The binder covers a patch of the photosystem reaction center subunit H protein from Methanobrevibacter where strands, loops and short helical stretches bring nonpolar side chains together with acidic ones. This binder is a nanobody, with binding loops called CDR1, CDR2 and CDR3.

Target sequence: MRIKDELFGKEVLDSEIQIVGKVADVIMDKESYEITDLVIKKSGFSEQIKASENIVPMELVKAIGDKILLKGEDDI

Starting nanobody: QLQLVESGGGLVQAGGSMRLSCAASRNVRLYPVGWHRQAPGKQRELVAKITSGGTDYADSVKGRFTISRDNTKNTVYLQMNSLKVEDTAVYYCAAGINYLPQTYWGQGTQVTVSS

The predicted pose of the binder on its target:
């Protein structure tokens, strides 16, 4: 699986199919070399006021397809 | 539901140390976790927070308190050093996932610092 093709730029949805943002980066643990988190950014001007990255552990990903679906409360 | 149970509170003399524990019922590594405190007659305030991105502290405790996480025990700790009478409060742990609306709270543990 190539990270650029399978993750980067994909739209991320929560469990109610609401847009969380798009994958902008990943975080890797330098000791285990595993990808541990997605870095998710919203596009749009309203997020620029206090806009921060949503950093989401990979364990909260429910599915990776054309879009990335995050786990809801019932999945955790 | 996620359940949180604080422990480790009690009476300590000023200048002393104490460690609080927040035991989570499941997968604590998935949750941003914060320690909050509420002194009598005051509003509850965030003291320390741990996420996958790191830790953060209120200015009043920086350098004296350390938050940490042990994922094998599903437990978050607050190490409190150089305690002051002003640190006297009920300490609560709280957890919530940033894209979900729910926040889970423990019942609190009393910390009393005597001079």
């Amino acid at each position: 699986m190539r990270i650029k093709d399978e993750l980067f730029g994909k739209e991320v949805l929560d469990s109610e199919i609401q847009i969380v943002g798009k994958v902008a980066d990943v975080i890797m643990d330098k000791e285990s070399y595993e990808i541990t988190d997605l870095v998710i950014k919203k596009s749009g001007f309203s997020e620029q006021i206090k806009a921060s990255e949503n950093i989401v552990p990979m364990e909260l990903v429910k599915a990776i397809g054309d879009k990335i679906l995050l786990k809801g409360e019932d999945d955790i | 539901q996620l359940q949180l149970v604080e422990s480790g509170g009690g009476l300590v003399q000023a200048g002393g140390s104490m460690r609080l524990s927040c035991a989570a019922s499941r997968n604590v590594r998935l949750y941003p976790v914060g320690w909050h405190r509420q002194a009598p007659g005051k509003q509850r305030e965030l003291v320390a927070k741990i996420t996958s991105g790191g830790t953060d502290y209120a200015d009043s405790v920086k350098g004296r308190f350390t938050i940490s996480r042990d994922n094998t025990k599903n437990t978050v700790y607050l190490q409190m050093n150089s305690l002051k009478v002003e640190d006297t409060a009920v300490y609560y742990c709280a957890a919530g996932i940033n894209y979900l609306p729910q926040t889970y709270w423990g019942q609190g543990t009393q910390v009393t610092v005597s001079s």

Residues are numbered sequentially along each chain, not by an antibody scheme. Every structure and outcome here is a model prediction, not an experimental result. All edits are to the binder, and each step starts from, and is compared with, the best design so far: the incumbent.

## Step 1: CDR2 and CDR3

What does S52→Y/I97→V do to affinity for the target? It lowers predicted affinity. In the starting design, the binder's S52 hydrogen-bonds to target D37, and its I97 rests against target L60. The variant cannot be placed reliably, so crowding by tyrosine and looser packing by valine are both possible causes.

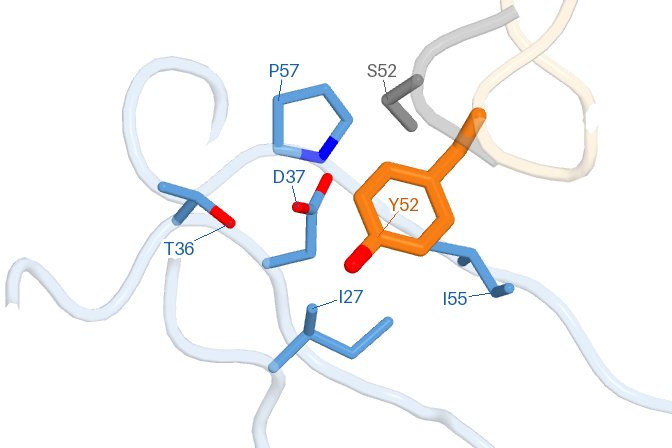
S52→Y is shown with the old side chain gray, the new one orange, and target residues including D37, I55 and P57 blue. In every panel, a dashed line is a polar contact in that particular model; the description keeps to bonds found in a majority of the models.

## Step 2: CDR1 and CDR2

Is the binder improved by R29→S/V33→L/S52→R? It appears not; predicted binding worsens. The edits replace the side chains that form a salt bridge with target E59 (R29) and a hydrogen bond with target D37 (S52), while V33 has no steady partner. No dependable structure emerges to apportion the loss.

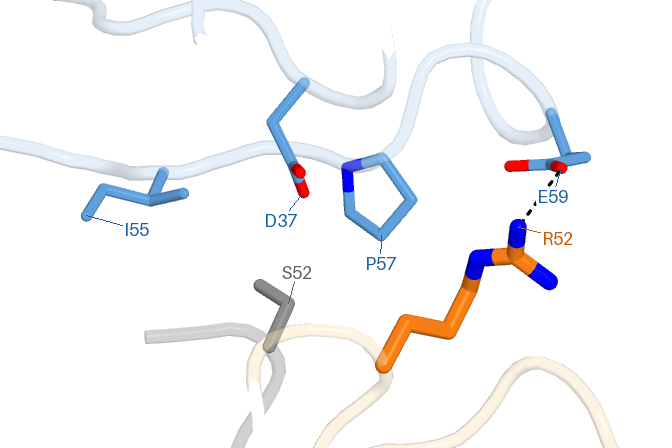
S52→R is shown near target D37, I55, P57 and E59.

## Step 3: Along CDR3

What happens when the binder carries I97→V/N98→G/Q102→N? Binding is predicted to deteriorate sharply, and the bound arrangement becomes uncertain. Beforehand, I97 leans on target L60, N98 grazes target N54 and I55, and Q102 just reaches target E73. Shorter side chains and a flexible glycine may loosen the loop's fit.

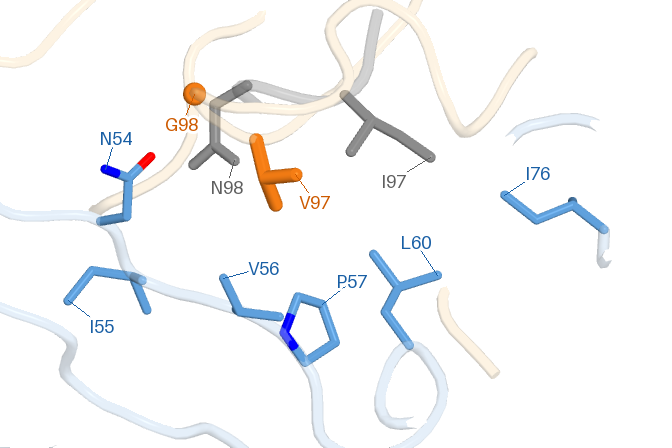
I97→V and N98→G are shown with target N54, I55, V56 and L60.

## Step 4: Position 29

Does the R29→S variant retain less affinity than the incumbent? Yes, it is predicted to retain far less. Arginine both lies against target E59 and pairs with its charge, which short, neutral serine cannot reproduce. That link probably matters in this design, although the variant gives no trustworthy pose to check.

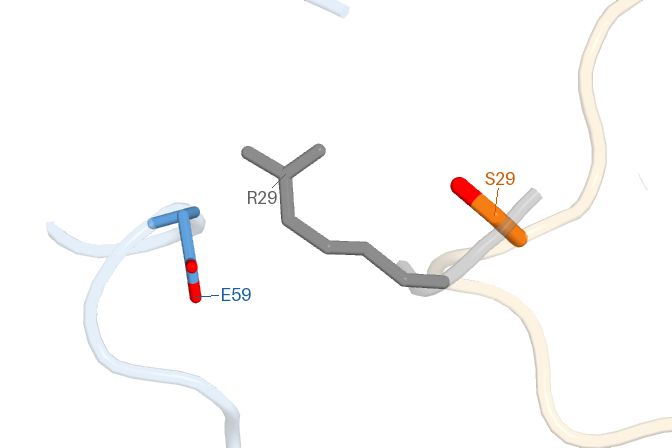
R29→S is shown beside target E59.

## Step 5: Positions 29 and 52

If the binder carried R29→A/S52→K, would binding get stronger? No, it is expected to weaken greatly. The original partners of target E59 and D37 are both replaced, and the new contacts are unresolved. Offering lysine near acidic D37 is apparently not enough to compensate.

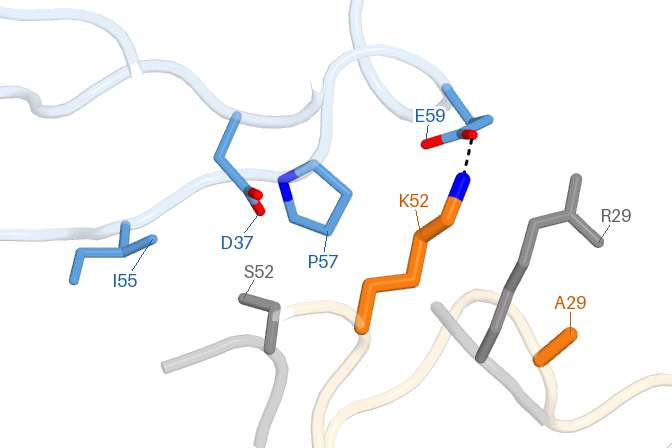
R29→A and S52→K are shown with target D37, I55, P57 and E59.

## Step 6: Position 98

Is there any need to worry about binding with N98→F? No, it is predicted to enhance binding, and the variant becomes the incumbent. Where asparagine only skims target N54 and I55, phenylalanine packs against target V20, N54 and V56. The ring plausibly buries nonpolar surface that the small polar side chain leaves unused. Elsewhere, the binder's L100 gains contact with target E73, and its Y99 gives up target V56.

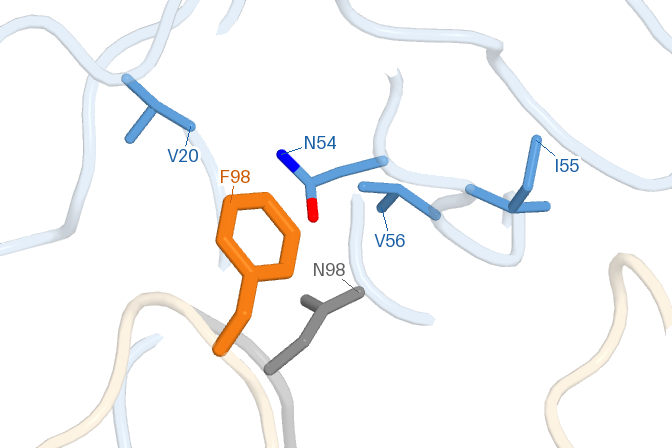
N98→F is shown among target V20, N54, I55 and V56.

## Step 7: Position 29

What does R29→F do to affinity? It lowers predicted affinity steeply. An uncharged ring cannot keep arginine's salt bridge to target E59, and the variant has no well-defined placement. In this background, nothing seems to make up for the lost charge pair.

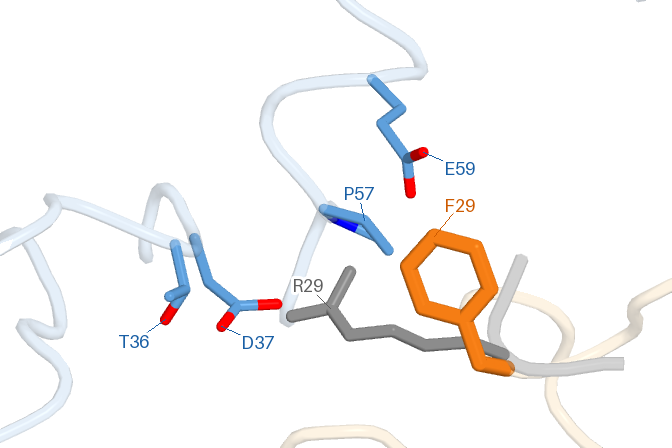
R29→F is laid onto the earlier design's pose, near target T36, D37, P57 and E59.

## Step 8: Positions 28 and 30

Is the binder improved by V28→A/L30→V? The prediction says so, and both edits carry forward. Position 28 has no steady contact before or after. V30 keeps leucine's contacts with target E59 and L60 and adds P57, while the binder's Y31 and Y99 gain packing on target I76 and D14, respectively. Smaller side chains may let CDR1 settle better, but this step cannot separate the two edits.

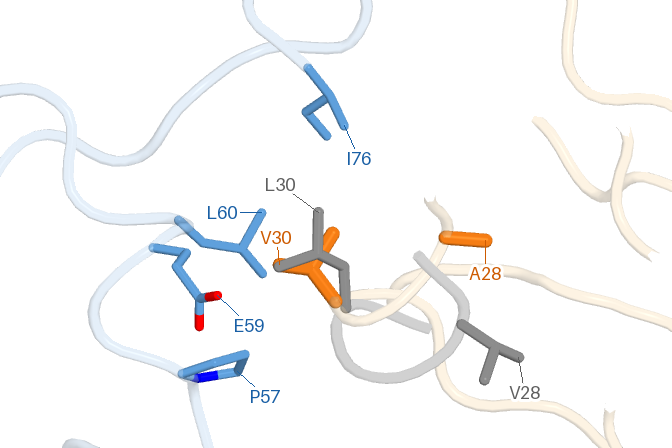
V28→A and L30→V are shown with target P57, E59, L60 and I76.

## Step 9: Positions 52 and 104

What happens to binding with S52→P/Y104→F? It deteriorates badly in the model, which finds no convincing complex. Each edit removes a hydrogen-bonding hydroxyl: S52's to target D37, and Y104's to target E73, against which that tyrosine also packs. Either loss could matter, as could proline's constraint on the backbone.

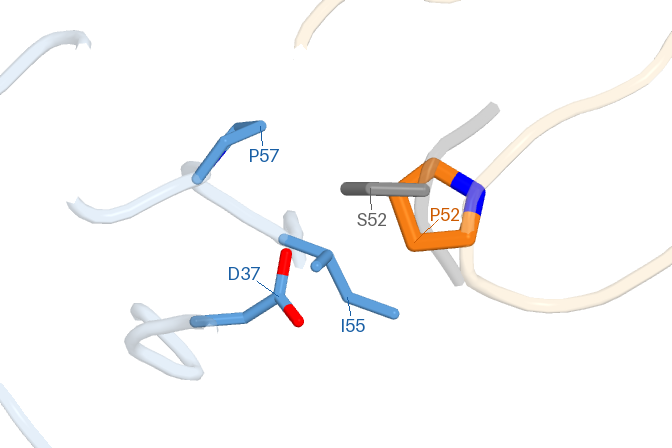
S52→P is shown near target D37, I55 and P57.

## Step 10: Position 29

With A28 and V30 now in the binder, does R29→F retain less affinity than the incumbent? Yes, computed affinity is much lower. The salt bridge to target E59 is again forfeited and the pose is again doubtful, so the neighbouring edits do not seem to offset it.

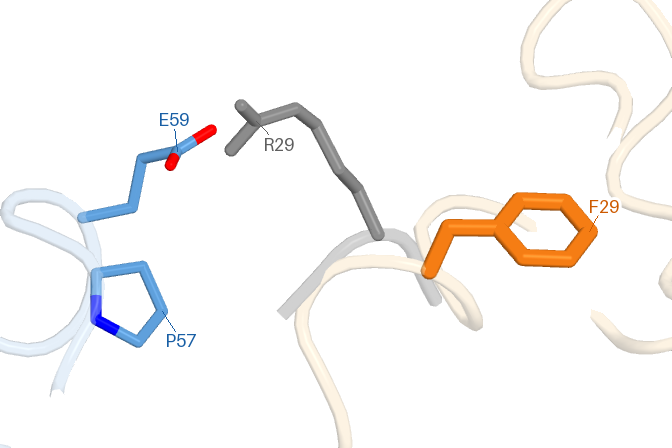
R29→F is laid onto the earlier design's pose, beside target P57 and E59.

## Step 11: Position 32

Would P32→T make binding stronger? No, predicted binding stays about the same, and the incumbent stands. Neither residue holds a steady target contact. The binder's R29 gains a salt bridge to target D37, but its V30, Y31 and L100 lose packing on target P57, I76 and E73, respectively. These shifts may cancel.

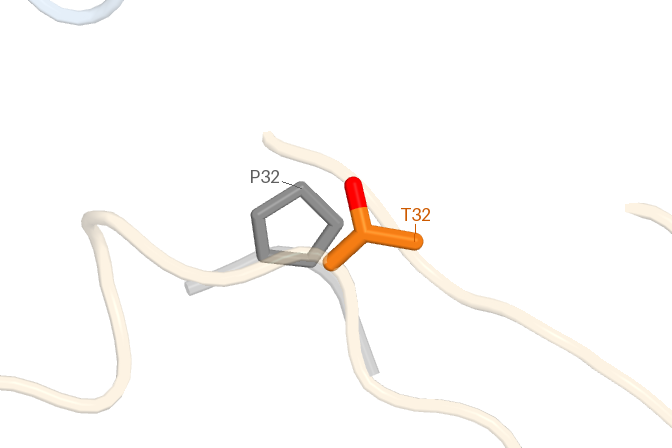
P32→T is shown with no target residue close enough to draw.

## Step 12: Position 101

Is P101→K any cause for concern? No, it seems to leave modelled binding alone, and it is not kept. Proline has no lasting contact, and lysine only brushes target E16. Such a glancing approach between opposite charges probably contributes little.

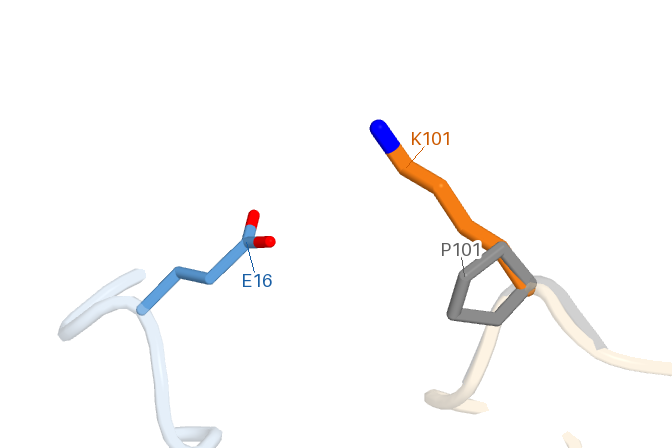
P101→K is shown near target E16.

## Step 13: Positions 52 and 98

What does S52→R/F98→G do to affinity? It cuts predicted affinity severely, leaving the binder's position unclear. Glycine removes the ring covering target V20, N54 and V56, while arginine replaces the serine bonded to target D37. Both changes may contribute.

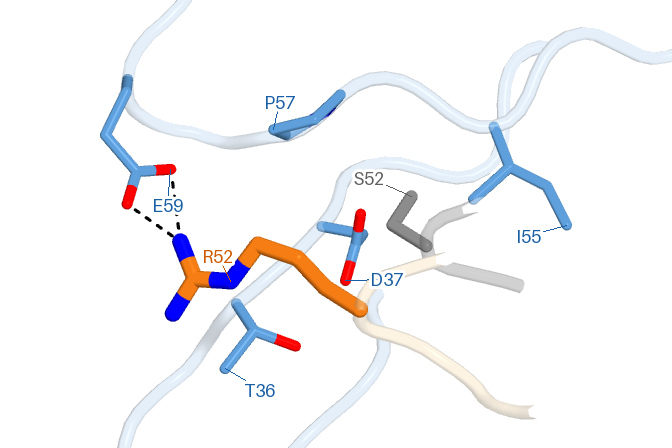
S52→R is shown with target T36, D37, I55, P57 and E59.

## Step 14: Position 30

Is the binder improved by V30→L? It appears not; computed binding worsens. This reversal shows that valine itself helps in this background. Both side chains meet target P57, E59 and L60, so their direct contacts do not explain why, though the binder's Y99 does lose its contact with target D14.

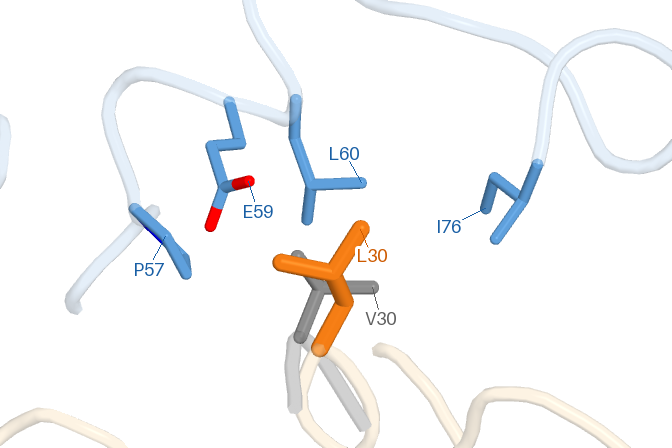
V30→L is shown with target P57, E59, L60 and I76.

## Step 15: Position 99

What happens when the binder carries Y99→L? Predicted binding falls a long way, with no reliable pose. Tyrosine nestles against target D14 and L70 and hydrogen-bonds to the backbone of target K71. Leucine has neither its ring nor its hydroxyl, which suggests that nonpolar character alone is insufficient here.

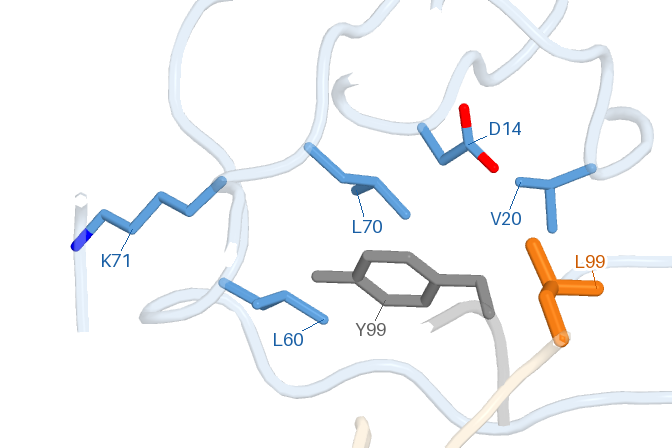
Y99→L is shown among target D14, V20, L60, L70 and K71.

## Step 16: Positions 31 and 52

Does Y31→K/S52→L retain less affinity than the incumbent? Yes, far less is predicted. In the incumbent, Y31 hydrogen-bonds to target E73 and lies against target I76, while S52 bonds to target D37. The new contacts are uncertain, but losing the ring and placing leucine beside a carboxylate could each be costly.

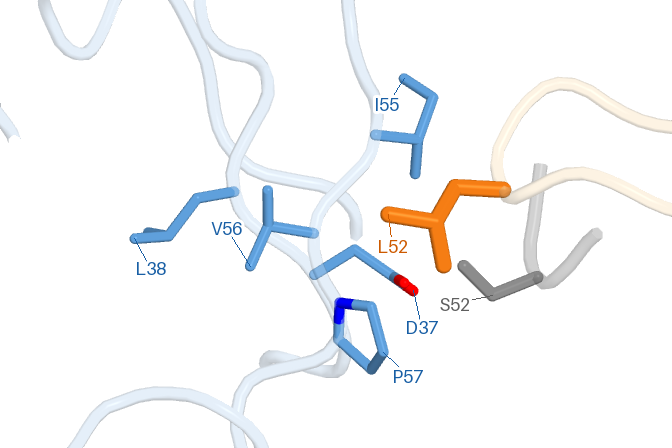
S52→L is laid onto the earlier design's pose, near target D37, I55 and P57.

## Step 17: CDR1 and CDR2

If the binder carried R29→F/P32→T/T51→L, would binding get stronger? Yes, it is predicted to strengthen, and all three edits enter the incumbent. L51 packs against target I55 and P57, where threonine has no steady contact. F29 trades the salt bridge with target E59 for packing on it, and position 32 still lacks a partner. The binder's V30 and L100 lose contact with target E59 and E73, respectively.

Alone, R29→F fares badly and P32→T changes little. The new nonpolar contact from L51 may therefore be what makes the salt bridge dispensable, though the edits could also cooperate.

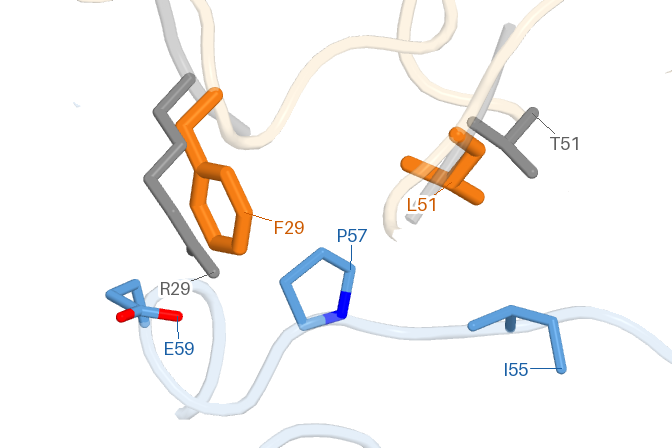
R29→F and T51→L are shown with target I55, P57 and E59.

## Step 18: Position 51

Is there any need to worry about L51→T? Yes, binding is predicted to worsen, so leucine stays. The smaller, more polar threonine loses hold of target I55 and P57. This single reversal shows that L51 contributes, probably by covering those nonpolar residues.

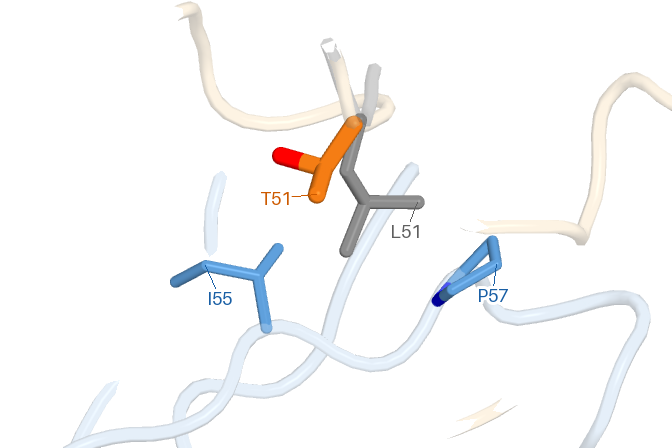
L51→T is shown beside target I55 and P57.

## Step 19: Positions 30 and 54

What does V30→L/G54→S do to affinity? It leaves predicted affinity about unchanged, and neither edit is kept. L30 adds target E59 to valine's contact with target L60, and S54 grazes target I55 where glycine has no steady contact. The binder's Y31 loses target I76, so gains and losses may balance.

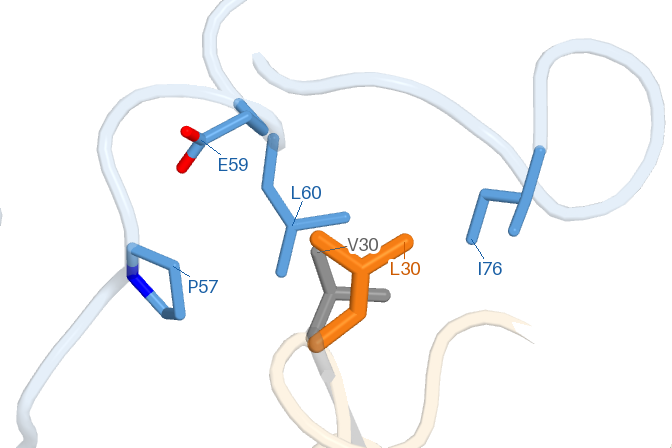
V30→L is shown with target P57, E59, L60 and I76.

## What the target wants

The best design overall is the one from step 17: QLQLVESGGGLVQAGGSMRLSCAASRNAFVYTVGWHRQAPGKQRELVAKILSGGTDYADSVKGRFTISRDNTKNTVYLQMNSLKVEDTAVYYCAAGIFYLPQTYWGQGTQVTVSS

It carries V28→A/R29→F/L30→V/P32→T/T51→L/N98→F and is predicted to bind far better than the start, with moderate confidence in the modelled interface.

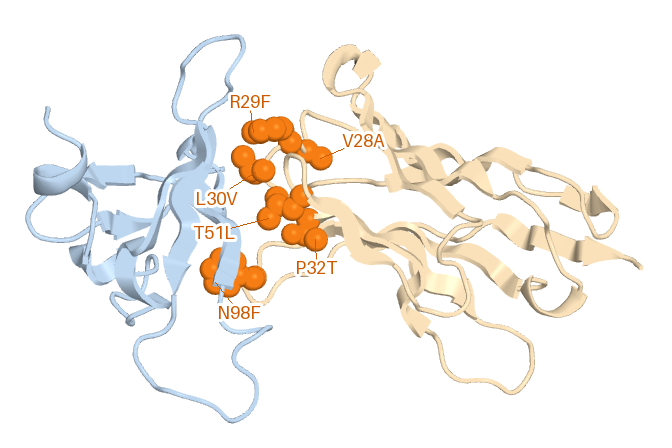
The whole final complex is shown with the target pale blue, the binder pale orange, and side chains that differ from the start as orange spheres.

The predictions favor nonpolar cover for the target's strands: phenylalanine at binder position 98 over target V20, N54 and V56, and leucine at 51 over target I55 and P57. They also favor tyrosine at 99, which packs against target D14, V20 and L70 and bonds to the K71 backbone. Single edits support all three choices. Valine at 30 joins I97 against target L60; it beats leucine in a direct comparison, though leucine is tolerated later alongside G54→S.

Around this core, the predictions favor keeping the binder's hydroxyl-bearing S52 and Y104 for target D37 and E73, with its Y31 on target I76 and its L100 on target G72. This evidence is less direct: every variant altering Y31, S52, I97 or Y104 does worse, but each includes other edits, and L100 is never varied.

The changes to avoid, by these predictions, are stripping the rings from binder positions 98 and 99, shrinking L51 to threonine, and removing R29's salt bridge to target E59 on its own. Phenylalanine at 29 is part of an improvement only together with T32 and L51, and it is never shown to beat arginine in that setting.